Student: The target is gamma-glutamyl-gamma-aminobutyrate hydrolase PuuD, and the binder is a 93-residue minibinder.
Target sequence: MRIGISQRVEVVASYGEHRDCLDQQWFRFLEAQGFTPVPIPNSLSNLNEWLASTGIEGLILSGGNDLTHLPDSINTSAERDETERTLLSLARERGWPVIGVCRGLQMMNVWLGGQLTPVSGHTAVRHAVTPTEQTNSWFRPYQDVNSFHNWGISPEGLVAELIPQLLSPEGDIEAYVHRSLPWAGIMWHPEREAPFTERDKQLFNCIFRGTPCKH
Starting binder sequence: GYYGYDYGSDYDYSEADFKEIYEKFLEILEKMKKLFGRIREDDLYDAMQDIARDLSARNAEKFVEYMKKNGADEEDIEIAEQIYEAKVRRARR

This is the structural model for those sequences.
């Protein structure tokens, strides 16, 4: 199964070169599960035709870069934001499963009309997560996650189409699913675990292969 | 004991305050290395934004000056300058 994965942008300040970048651990994580990762460029003038030629059947929105509309944002790429908005529109039209990771979780909520809130104390930590009454079986094994973000989603900022699955100790959204689309969002980084966890692998298999997961 | 942050717009931070802020930034980076095994460019941005979030534009400018005077890494200085510039833009609205 070919899975498109969005990339962060790094700018070489001394001469202004824009580079599409993706942690190599994403390729290891996906390949180990039998997926074919396809990195998606941020610079294409005709993304729709490019996607049609690749045979992508699912989408990951990766982490990194802040969304451009956020106050005081500096580590941003307007091209990435526009690319990811187009990807979400096409994924909905084509019925693709989608997983948004960290920034990707934030982008999906904002794209649906939701809001972000600033958070503190969520850089370079692990913290507990708790289920809700609507938590699916594949999210219930989670007890803690890694954390590295300055923006979160409060229950009030989450759009009605997104169903909370895991909460932080402060009550902010750490995971959600879409009520009708095969879409999930997670605030932690599966690609940064050492070693990769079986619960993360199982989550990705459940979403992308369309099969209810069992513990 | 160090005297804590005051987020009032007119509070002037000392060199000792800026030293403590930069040391906190370096501590976050060390925690990232321990947790993730390495640091990415996004991690530098996130760590600097975390420690500088509540600085006024004036104190952010002084923090950049402190870093330059005290030989901070050039990439750290560049990120702090971008934070200062963003705070100036917000203050003008």
């Amino acid at each position: 199964m070919r899975i498109g994965i969005s990339q962060r942008v790094e700018v070489v300040a001394s001469y202004g070169e824009h580079r599409d970048c993706l942690d190599q651990q994403w390729f290891r994580f996906l390949e180990a599960q039998g997926f074919t990762p396809v990195p998606i460029p941020n610079s294409l003038s005709n993304l729709n035709e490019w996607l049609a030629s690749t045979g992508i059947e699912g989408l990951i929105l990766s982490g990194g870069n802040d969304l451009t509309h956020l106050p005081d944002s500096i580590n941003t790429s307007a091209e990435r934001d526009e690319t990811e908005r187009t990807l979400l529109s096409l994924a909905r039209e084509r019925g693709w499963p989608v997983i948004g990771v960290c920034r990707g979780l934030q982008m999906m909520n904002v794209w649906l009309g939701g809001q972000l809130t600033p958070v503190s104390g969520h850089t370079a930590v692990r913290h507990a997560v708790t289920p809700t009454e609507q938590t699916n079986s594949w999210f219930r094994p989670y007890q803690d996650v890694n954390s590295f973000h300055n923006w979160g989603i409060s229950p009030e900022g989450l759009v009605a189409e997104l169903i909370p699955q895991l909460l932080s100790p402060e009550g902010d959204i750490e995971a959600y699913v879409h009520r009708s689309l095969p879409w999930a969002g997670i605030m932690w980084h599966p690609e940064r675990e050492a070693p990769f966890t079986e619960r993360d692998k199982q989550l990705f298999n459940c979403i992308f292969r369309g099969t209810p997961c069992k513990h | 004991g160090y005297y804590g942050y005051d987020y009032g717009s007119d509070y002037d931070y000392s060199e000792a305050d800026f030293k403590e802020i930069y040391e906190k930034f370096l501590e976050i980076l060390e925690k990232m290395k321990k947790l993730f095994g390495r640091i990415r460019e996004d991690d530098l941005y996130d760590a600097m934004q975390d420690i500088a979030r509540d600085l006024s534009a004036r104190n952010a400018e002084k923090f950049v000056e402190y870093m330059k005077k005290n030989g901070a890494d050039e990439e750290d200085i560049e990120i702090a300058e971008q934070i200062y510039e963003a705070k100036v833009r917000r203050a003008r609205r």
Everything said here about structure or binding comes from computer prediction, not from laboratory measurement. The first variant carries A86->G, in helix 4 of the binder. How does it compare with the parent sequence?

Tutor: It is inferior by the score, so the parent sequence stays. In the parent, A86 rests against the target's D72. G86 has no lasting contact with the target. The likely reason is size: glycine lacks even alanine's small methyl group, so there is nothing left to fill that spot.

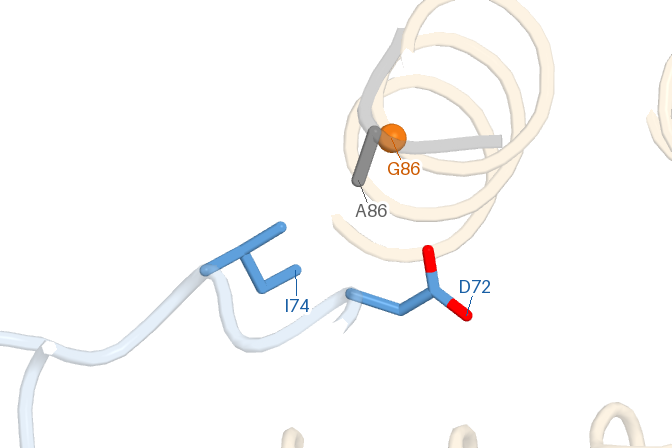
Close-up of A86->G beside target residues D72 and I74, with the old side chain in gray, the new one in orange and the target's residues in blue. Dashes in these pictures mark polar contacts in a single prediction; the description keeps to bonds found in a majority of the models.

Student: Next is R40->K + E41->L. R40 is in the loop before helix 2, and E41 begins that helix. Does the pair help?

Tutor: No, it is far inferior by the score, and the parent sequence is kept. There, R40 forms salt bridges with the target's D23 and E191 and lies against R192, while E41 sits near E10, a target residue of the same charge. With both edits, the model no longer places the binder reliably. Lysine keeps arginine's positive charge, so charge alone doesn't explain the loss, and the pair can't be separated.

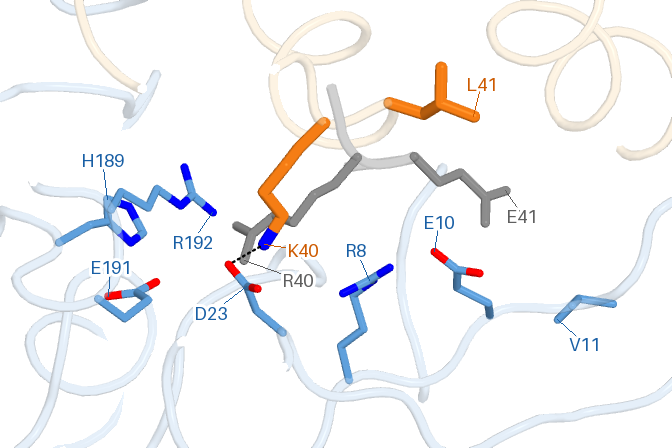
Close-up of R40->K + E41->L with target residues R8, E10, V11, D23, H189, E191 and R192.

Student: What about F36->Y, in helix 1?

Tutor: It is level with the parent sequence by the score, so it is not carried forward. F36 touches N146, F148 and R192 on the target. Y36 keeps F148 and R192 but loses N146. Tyrosine retains the aromatic ring, which probably explains why so little changes. Elsewhere, the binder's R53 gains a hydrogen bond to the backbone of the target's N150, with no visible benefit.

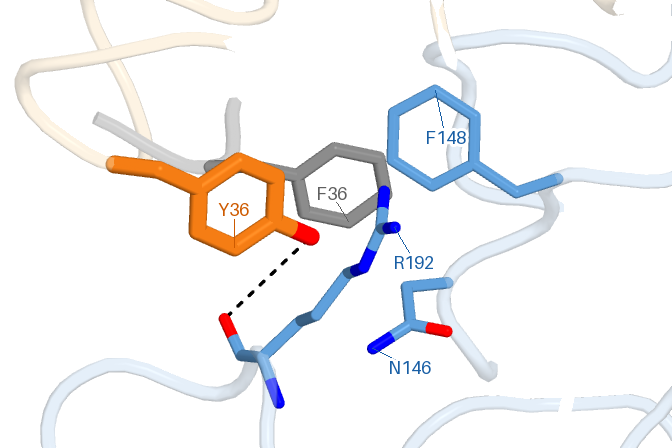
Close-up of F36->Y with target residues N146, F148 and R192.

Student: The next variant combines I28->M in helix 1 with D42->N and A47->D in helix 2. Where does it land?

Tutor: Far inferior by the score; the parent sequence stays. I28 and A47 make only marginal contact with the target in the parent, whereas D42 has a salt bridge with R8, a hydrogen bond to N75 and contact with G64. The variant has no dependable predicted placement. Asparagine is uncharged and cannot keep the salt bridge, which may contribute, but the three edits are not tested apart.

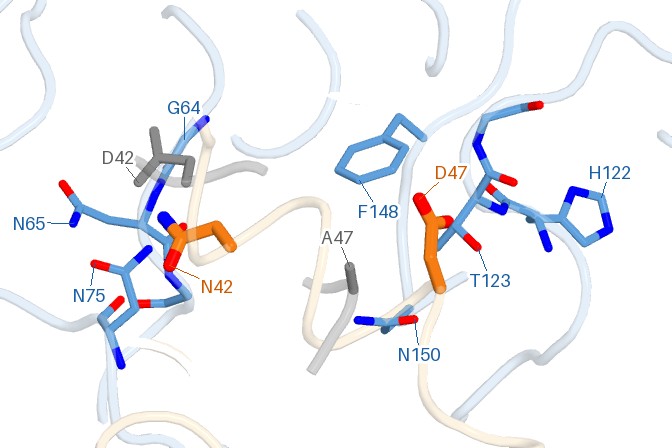
Close-up of D42->N + A47->D, laid onto the earlier design's pose, with target residues G64, N65, D66, N75, H122, T123, A124, F148 and N150.

Student: Now D46->Q, also in helix 2. Is that a gain?

Tutor: Yes, it is superior by the score and becomes the new parent sequence. D46 touches the target's F148 but sits near D66, another negative charge. Q46 keeps F148, adds H149, and its backbone still hydrogen-bonds to N150. Removing the like-charge pairing is a plausible reason for the gain. The rest of the interface shifts too: Q49 now hydrogen-bonds to D66, while D42 touches R8 without its former salt bridge.

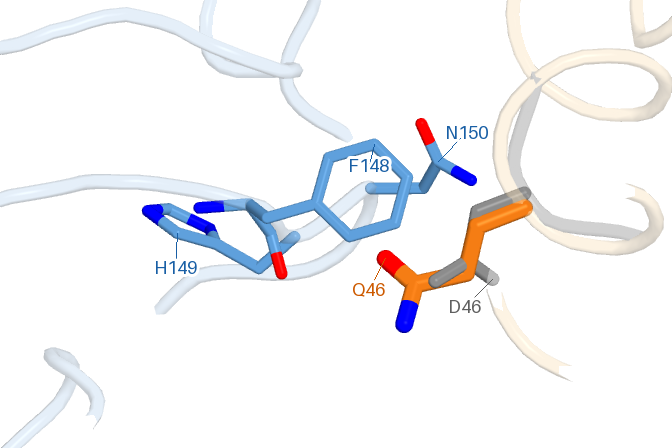
Close-up of D46->Q with target residues F148, H149 and N150.

Student: On that parent, what does Y45->A do in helix 2?

Tutor: It is inferior by the score, and Q46 remains in an otherwise unchanged parent. Y45 lies against the target's I74 and N75; A45 scarcely reaches either. The loss of a large aromatic side chain probably outweighs what appears elsewhere, including a restored salt bridge between the binder's D42 and the target's R8.

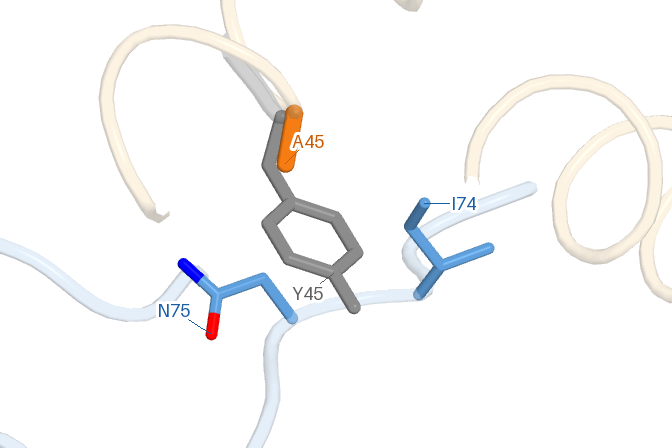
Close-up of Y45->A with target residues I74 and N75.

Student: And D43->S, two positions earlier?

Tutor: That one is far inferior by the score, so D43 stays in the parent sequence. D43 touches the target's F148 and forms a salt bridge with R192. S43 still touches F148, but the salt bridge is gone. Serine has no charge to offer R192, the likeliest reason for the drop.

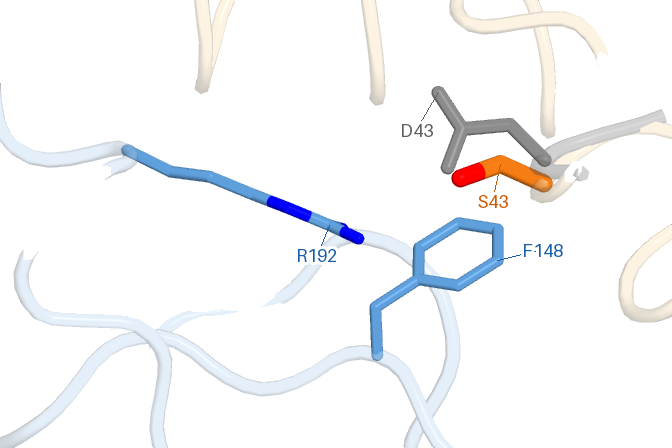
Close-up of D43->S with target residues F148 and R192.

Student: Next come K31->N in helix 1 and R89->K in helix 4, together. What is the result?

Tutor: The variant is superior by the score, and both edits enter the parent sequence. K31 hardly meets the target, while N31 makes firmer contact with A124. Position 89 has no lasting target contact before or after. N31's contact is a possible source of the gain, but the pair is never split, so neither edit earns the credit. Q49 also trades its hydrogen bond to the target's D66 for one to the backbone of D72.

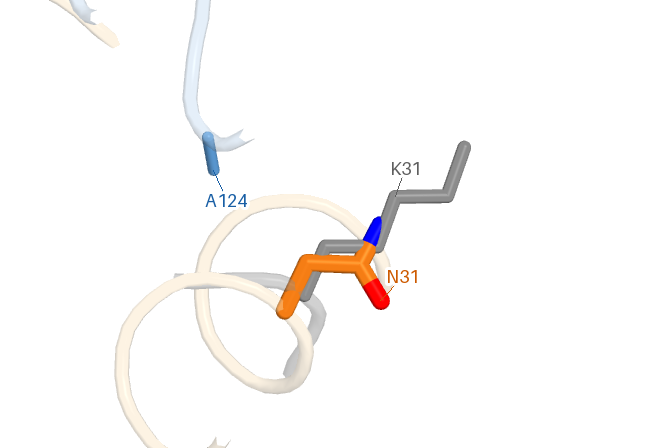
Close-up of K31->N with target residue A124.

Student: Then M32->Q + R53->E + I79->V, in helices 1, 2 and 4. Better or worse?

Tutor: Far inferior by the score; the parent sequence is unchanged. In it, M32 covers the target's A124 and F148, and R53 touches P118 and N150 while hydrogen-bonding to the backbones of V119 and N150. I79 only grazes I74. The model finds no trustworthy arrangement for the variant. R53->E reverses a charge and M32->Q swaps a greasy side chain for a polar one, so either could hurt; the test can't say which.

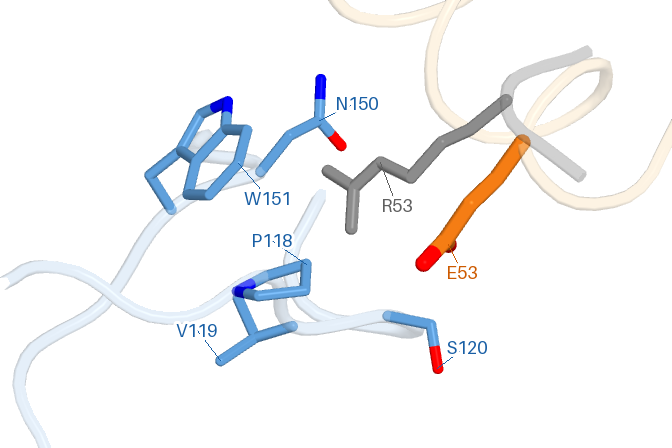
Close-up of R53->E with target residues P118, V119, S120, N150 and W151.

Student: What of D42->K + R53->T, both in helix 2?

Tutor: Again far inferior by the score, and again the parent sequence stands. D42 touches the target's R8 and G64 and hydrogen-bonds to N75 and to the backbone of N65. R53 has the contacts just described. Neither new residue has a reliably predicted position. Lysine would put a positive charge near R8, a reasonable suspect, though the loss of R53 may matter as much.

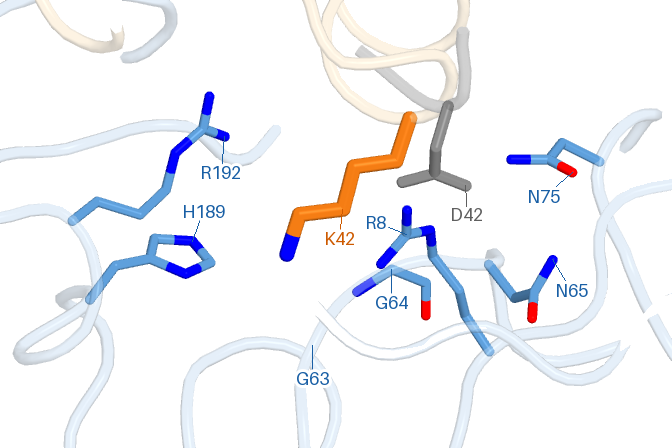
Close-up of D42->K, laid onto the earlier design's pose, with target residues R8, G63, G64, N65, N75, H189 and R192.

Student: The next variant has M32->A in helix 1, plus E41->P and D50->Y in helix 2. How does it fare?

Tutor: It is superior by the score, and all three edits join the parent sequence. A32 barely meets the target's A124 and F148, which M32 covered. P41 now touches E10, where E41 was a like charge. D50 gives up contact and a hydrogen bond with T123, but Y50 touches S120, T123 and N150. Tyrosine's larger surface may help pay for the smaller residue at 32, but the edits are not separated.

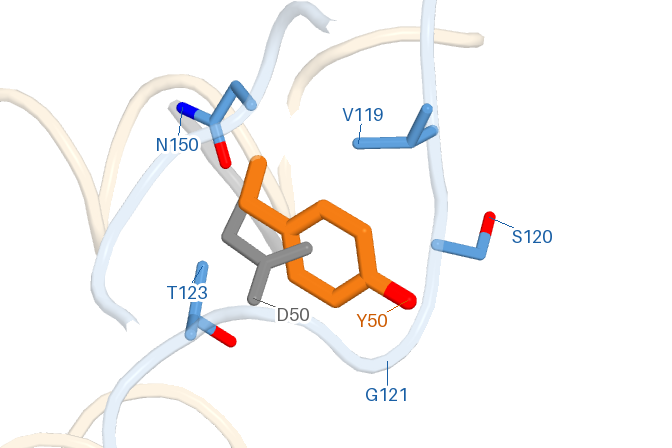
Close-up of D50->Y with target residues V119, S120, G121, T123 and N150.

Student: On this parent, how does D43->A do?

Tutor: It is inferior by the score, so D43 is retained. A43 keeps the contact with the target's F148 but has no salt bridge with R192. As with serine, the missing negative charge is the likely cause. The binder's R40 also loses its salt bridge with the target's E191.

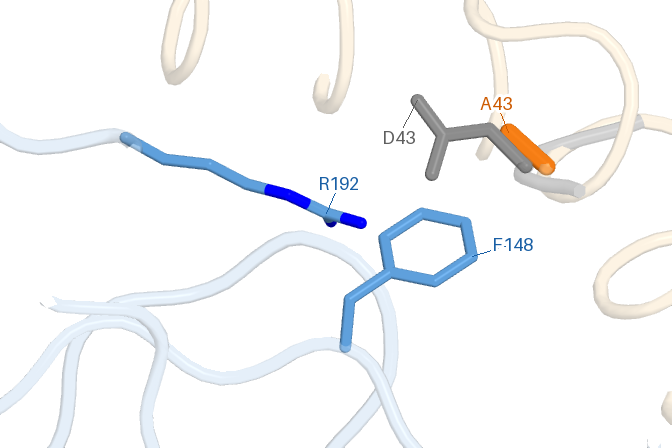
Close-up of D43->A with target residues F148 and R192.

Student: And D43->I + Q46->R in helix 2, with Q82->W in helix 4?

Tutor: Far inferior by the score; the parent sequence stays. Yet there are new contacts: R46 forms a salt bridge with the target's D66, and W82 touches N75 as well as I74. I43 keeps F148 but loses the salt bridge with R192. That loss fits the other edits at position 43, though the three changes can't be untangled here. Added contacts clearly don't guarantee a better prediction.

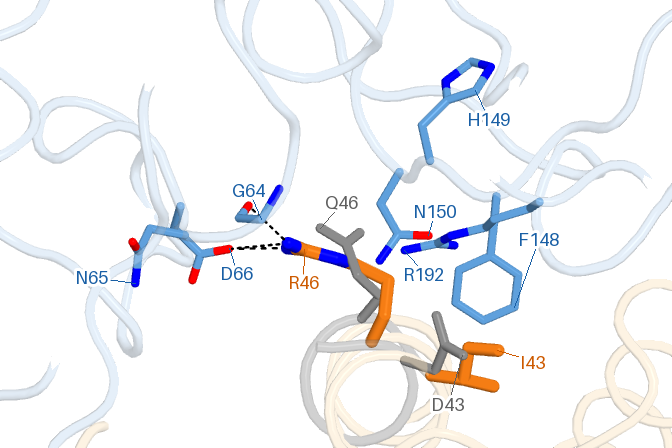
Close-up of D43->I + Q46->R with target residues G64, N65, D66, F148, H149, N150 and R192.

Student: Y45->A returns, now joined by I79->L in helix 4. Does the partner matter?

Tutor: This variant is on a par with the parent sequence by the score, and it is not adopted. A45 keeps the target's N75 but loses I74, while L79 touches I74 more firmly than I79 does. Leucine may be replacing some of the greasy contact that tyrosine supplied. That remains tentative, because Y45->A alone was tried on an earlier parent.

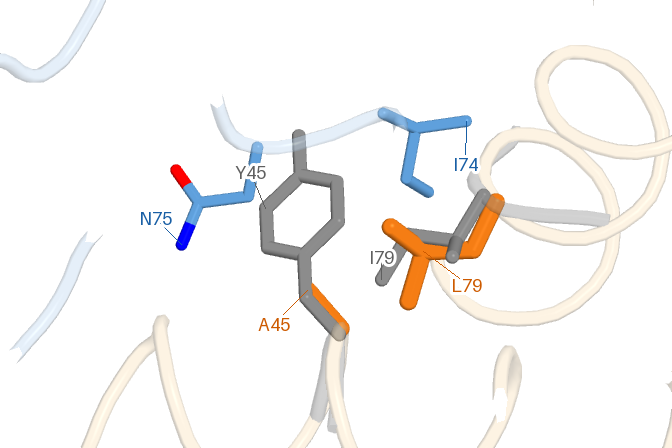
Close-up of Y45->A + I79->L with target residues I74 and N75.

Student: What happens with A32->M + R40->D + R53->K, spanning helix 1, the loop and helix 2?

Tutor: The variant is far inferior by the score, so the parent sequence holds. M32 regains contact with the target's A124 and F148. However, D40 loses the salt bridges R40 makes with D23 and E191, gaining one with R192, and K53 only brushes S120, without R53's hydrogen bonds to the backbones of V119 and N150. Reversing the charge at 40 is a likely problem, but its share is unknown.

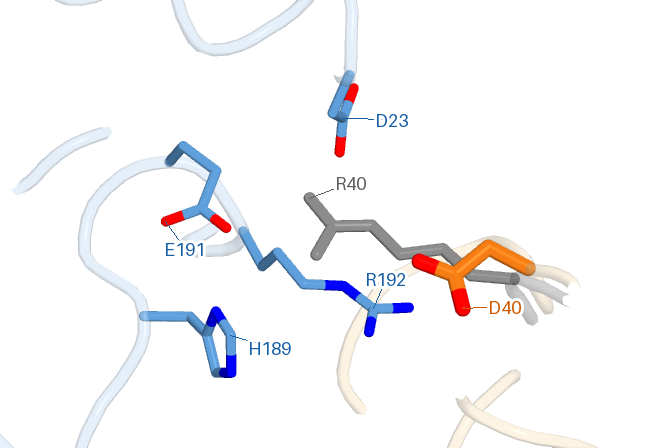
Close-up of R40->D with target residues D23, H189, E191 and R192.

Student: And Q49->S, in helix 2?

Tutor: It is about equal to the parent sequence by the score, and Q49 stays. Q49 touches the target's I74 and hydrogen-bonds to the backbone of D72; the shorter S49 only skims N150. The contacts don't explain why losing both costs so little.

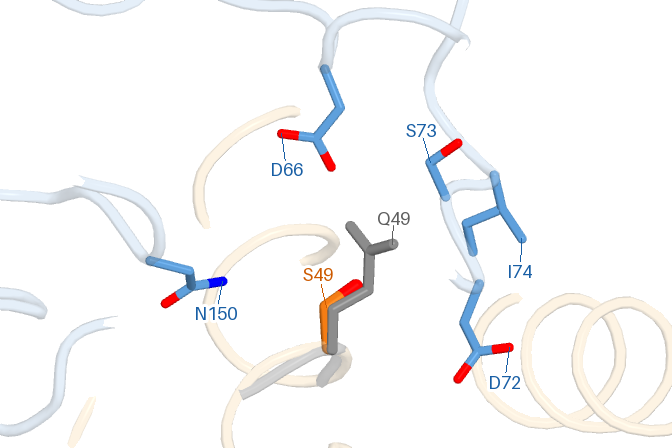
Close-up of Q49->S with target residues D66, D72, S73, I74 and N150.

Student: So which sequence comes out on top overall?

Tutor: The parent sequence that gained M32->A + E41->P + D50->Y, which also carries D46->Q and K31->N + R89->K. It is far superior to the starting design by the score.
Final binder sequence: GYYGYDYGSDYDYSEADFKEIYEKFLEILENAKKLFGRIRPDDLYQAMQYIARDLSARNAEKFVEYMKKNGADEEDIEIAEQIYEAKVKRARR

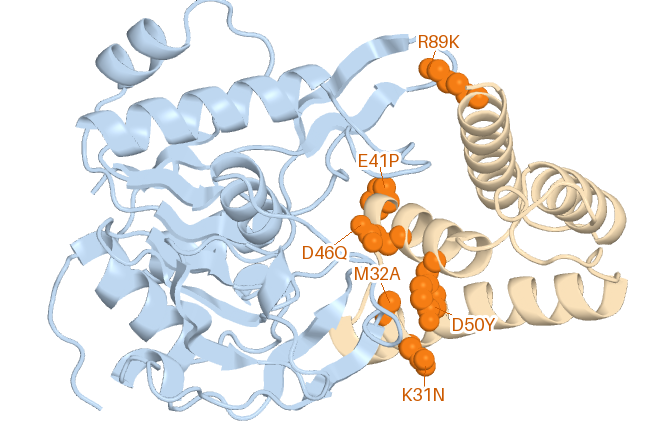
The whole final complex, with the target in pale blue, the binder in pale orange and the side chains that differ from the start as orange spheres.

Student: What, then, does this target want from a binder?

Tutor: The predictions favor a negative charge at 43, facing the target's R192: serine and alanine each score worse alone, although both keep F148. At 46, they favor a polar, uncharged glutamine over aspartate near D66. Position 36 accepts either phenylalanine or tyrosine beside F148 and R192, and 86 prefers alanine's small side chain to glycine. At 45, an aromatic residue suits I74 and N75, though a larger greasy residue at 79 may partly stand in for it.

Other lessons are less certain because edits came together. Keeping arginine at 40, near D23 and E191, and at 53, near V119 and N150, looks prudent, as does aspartate at 42, near R8 and N75. Every variant changing any of these scores far worse, but always with other edits present. Tyrosine at 50, proline at 41 and asparagine at 31 appear only in gains shared with other edits. Position 49 seems tolerant.

What to avoid is mainly losing or reversing charge opposite R192, and probably opposite R8, D23 and E191 too. It is also unwise to judge a variant by its new contacts alone.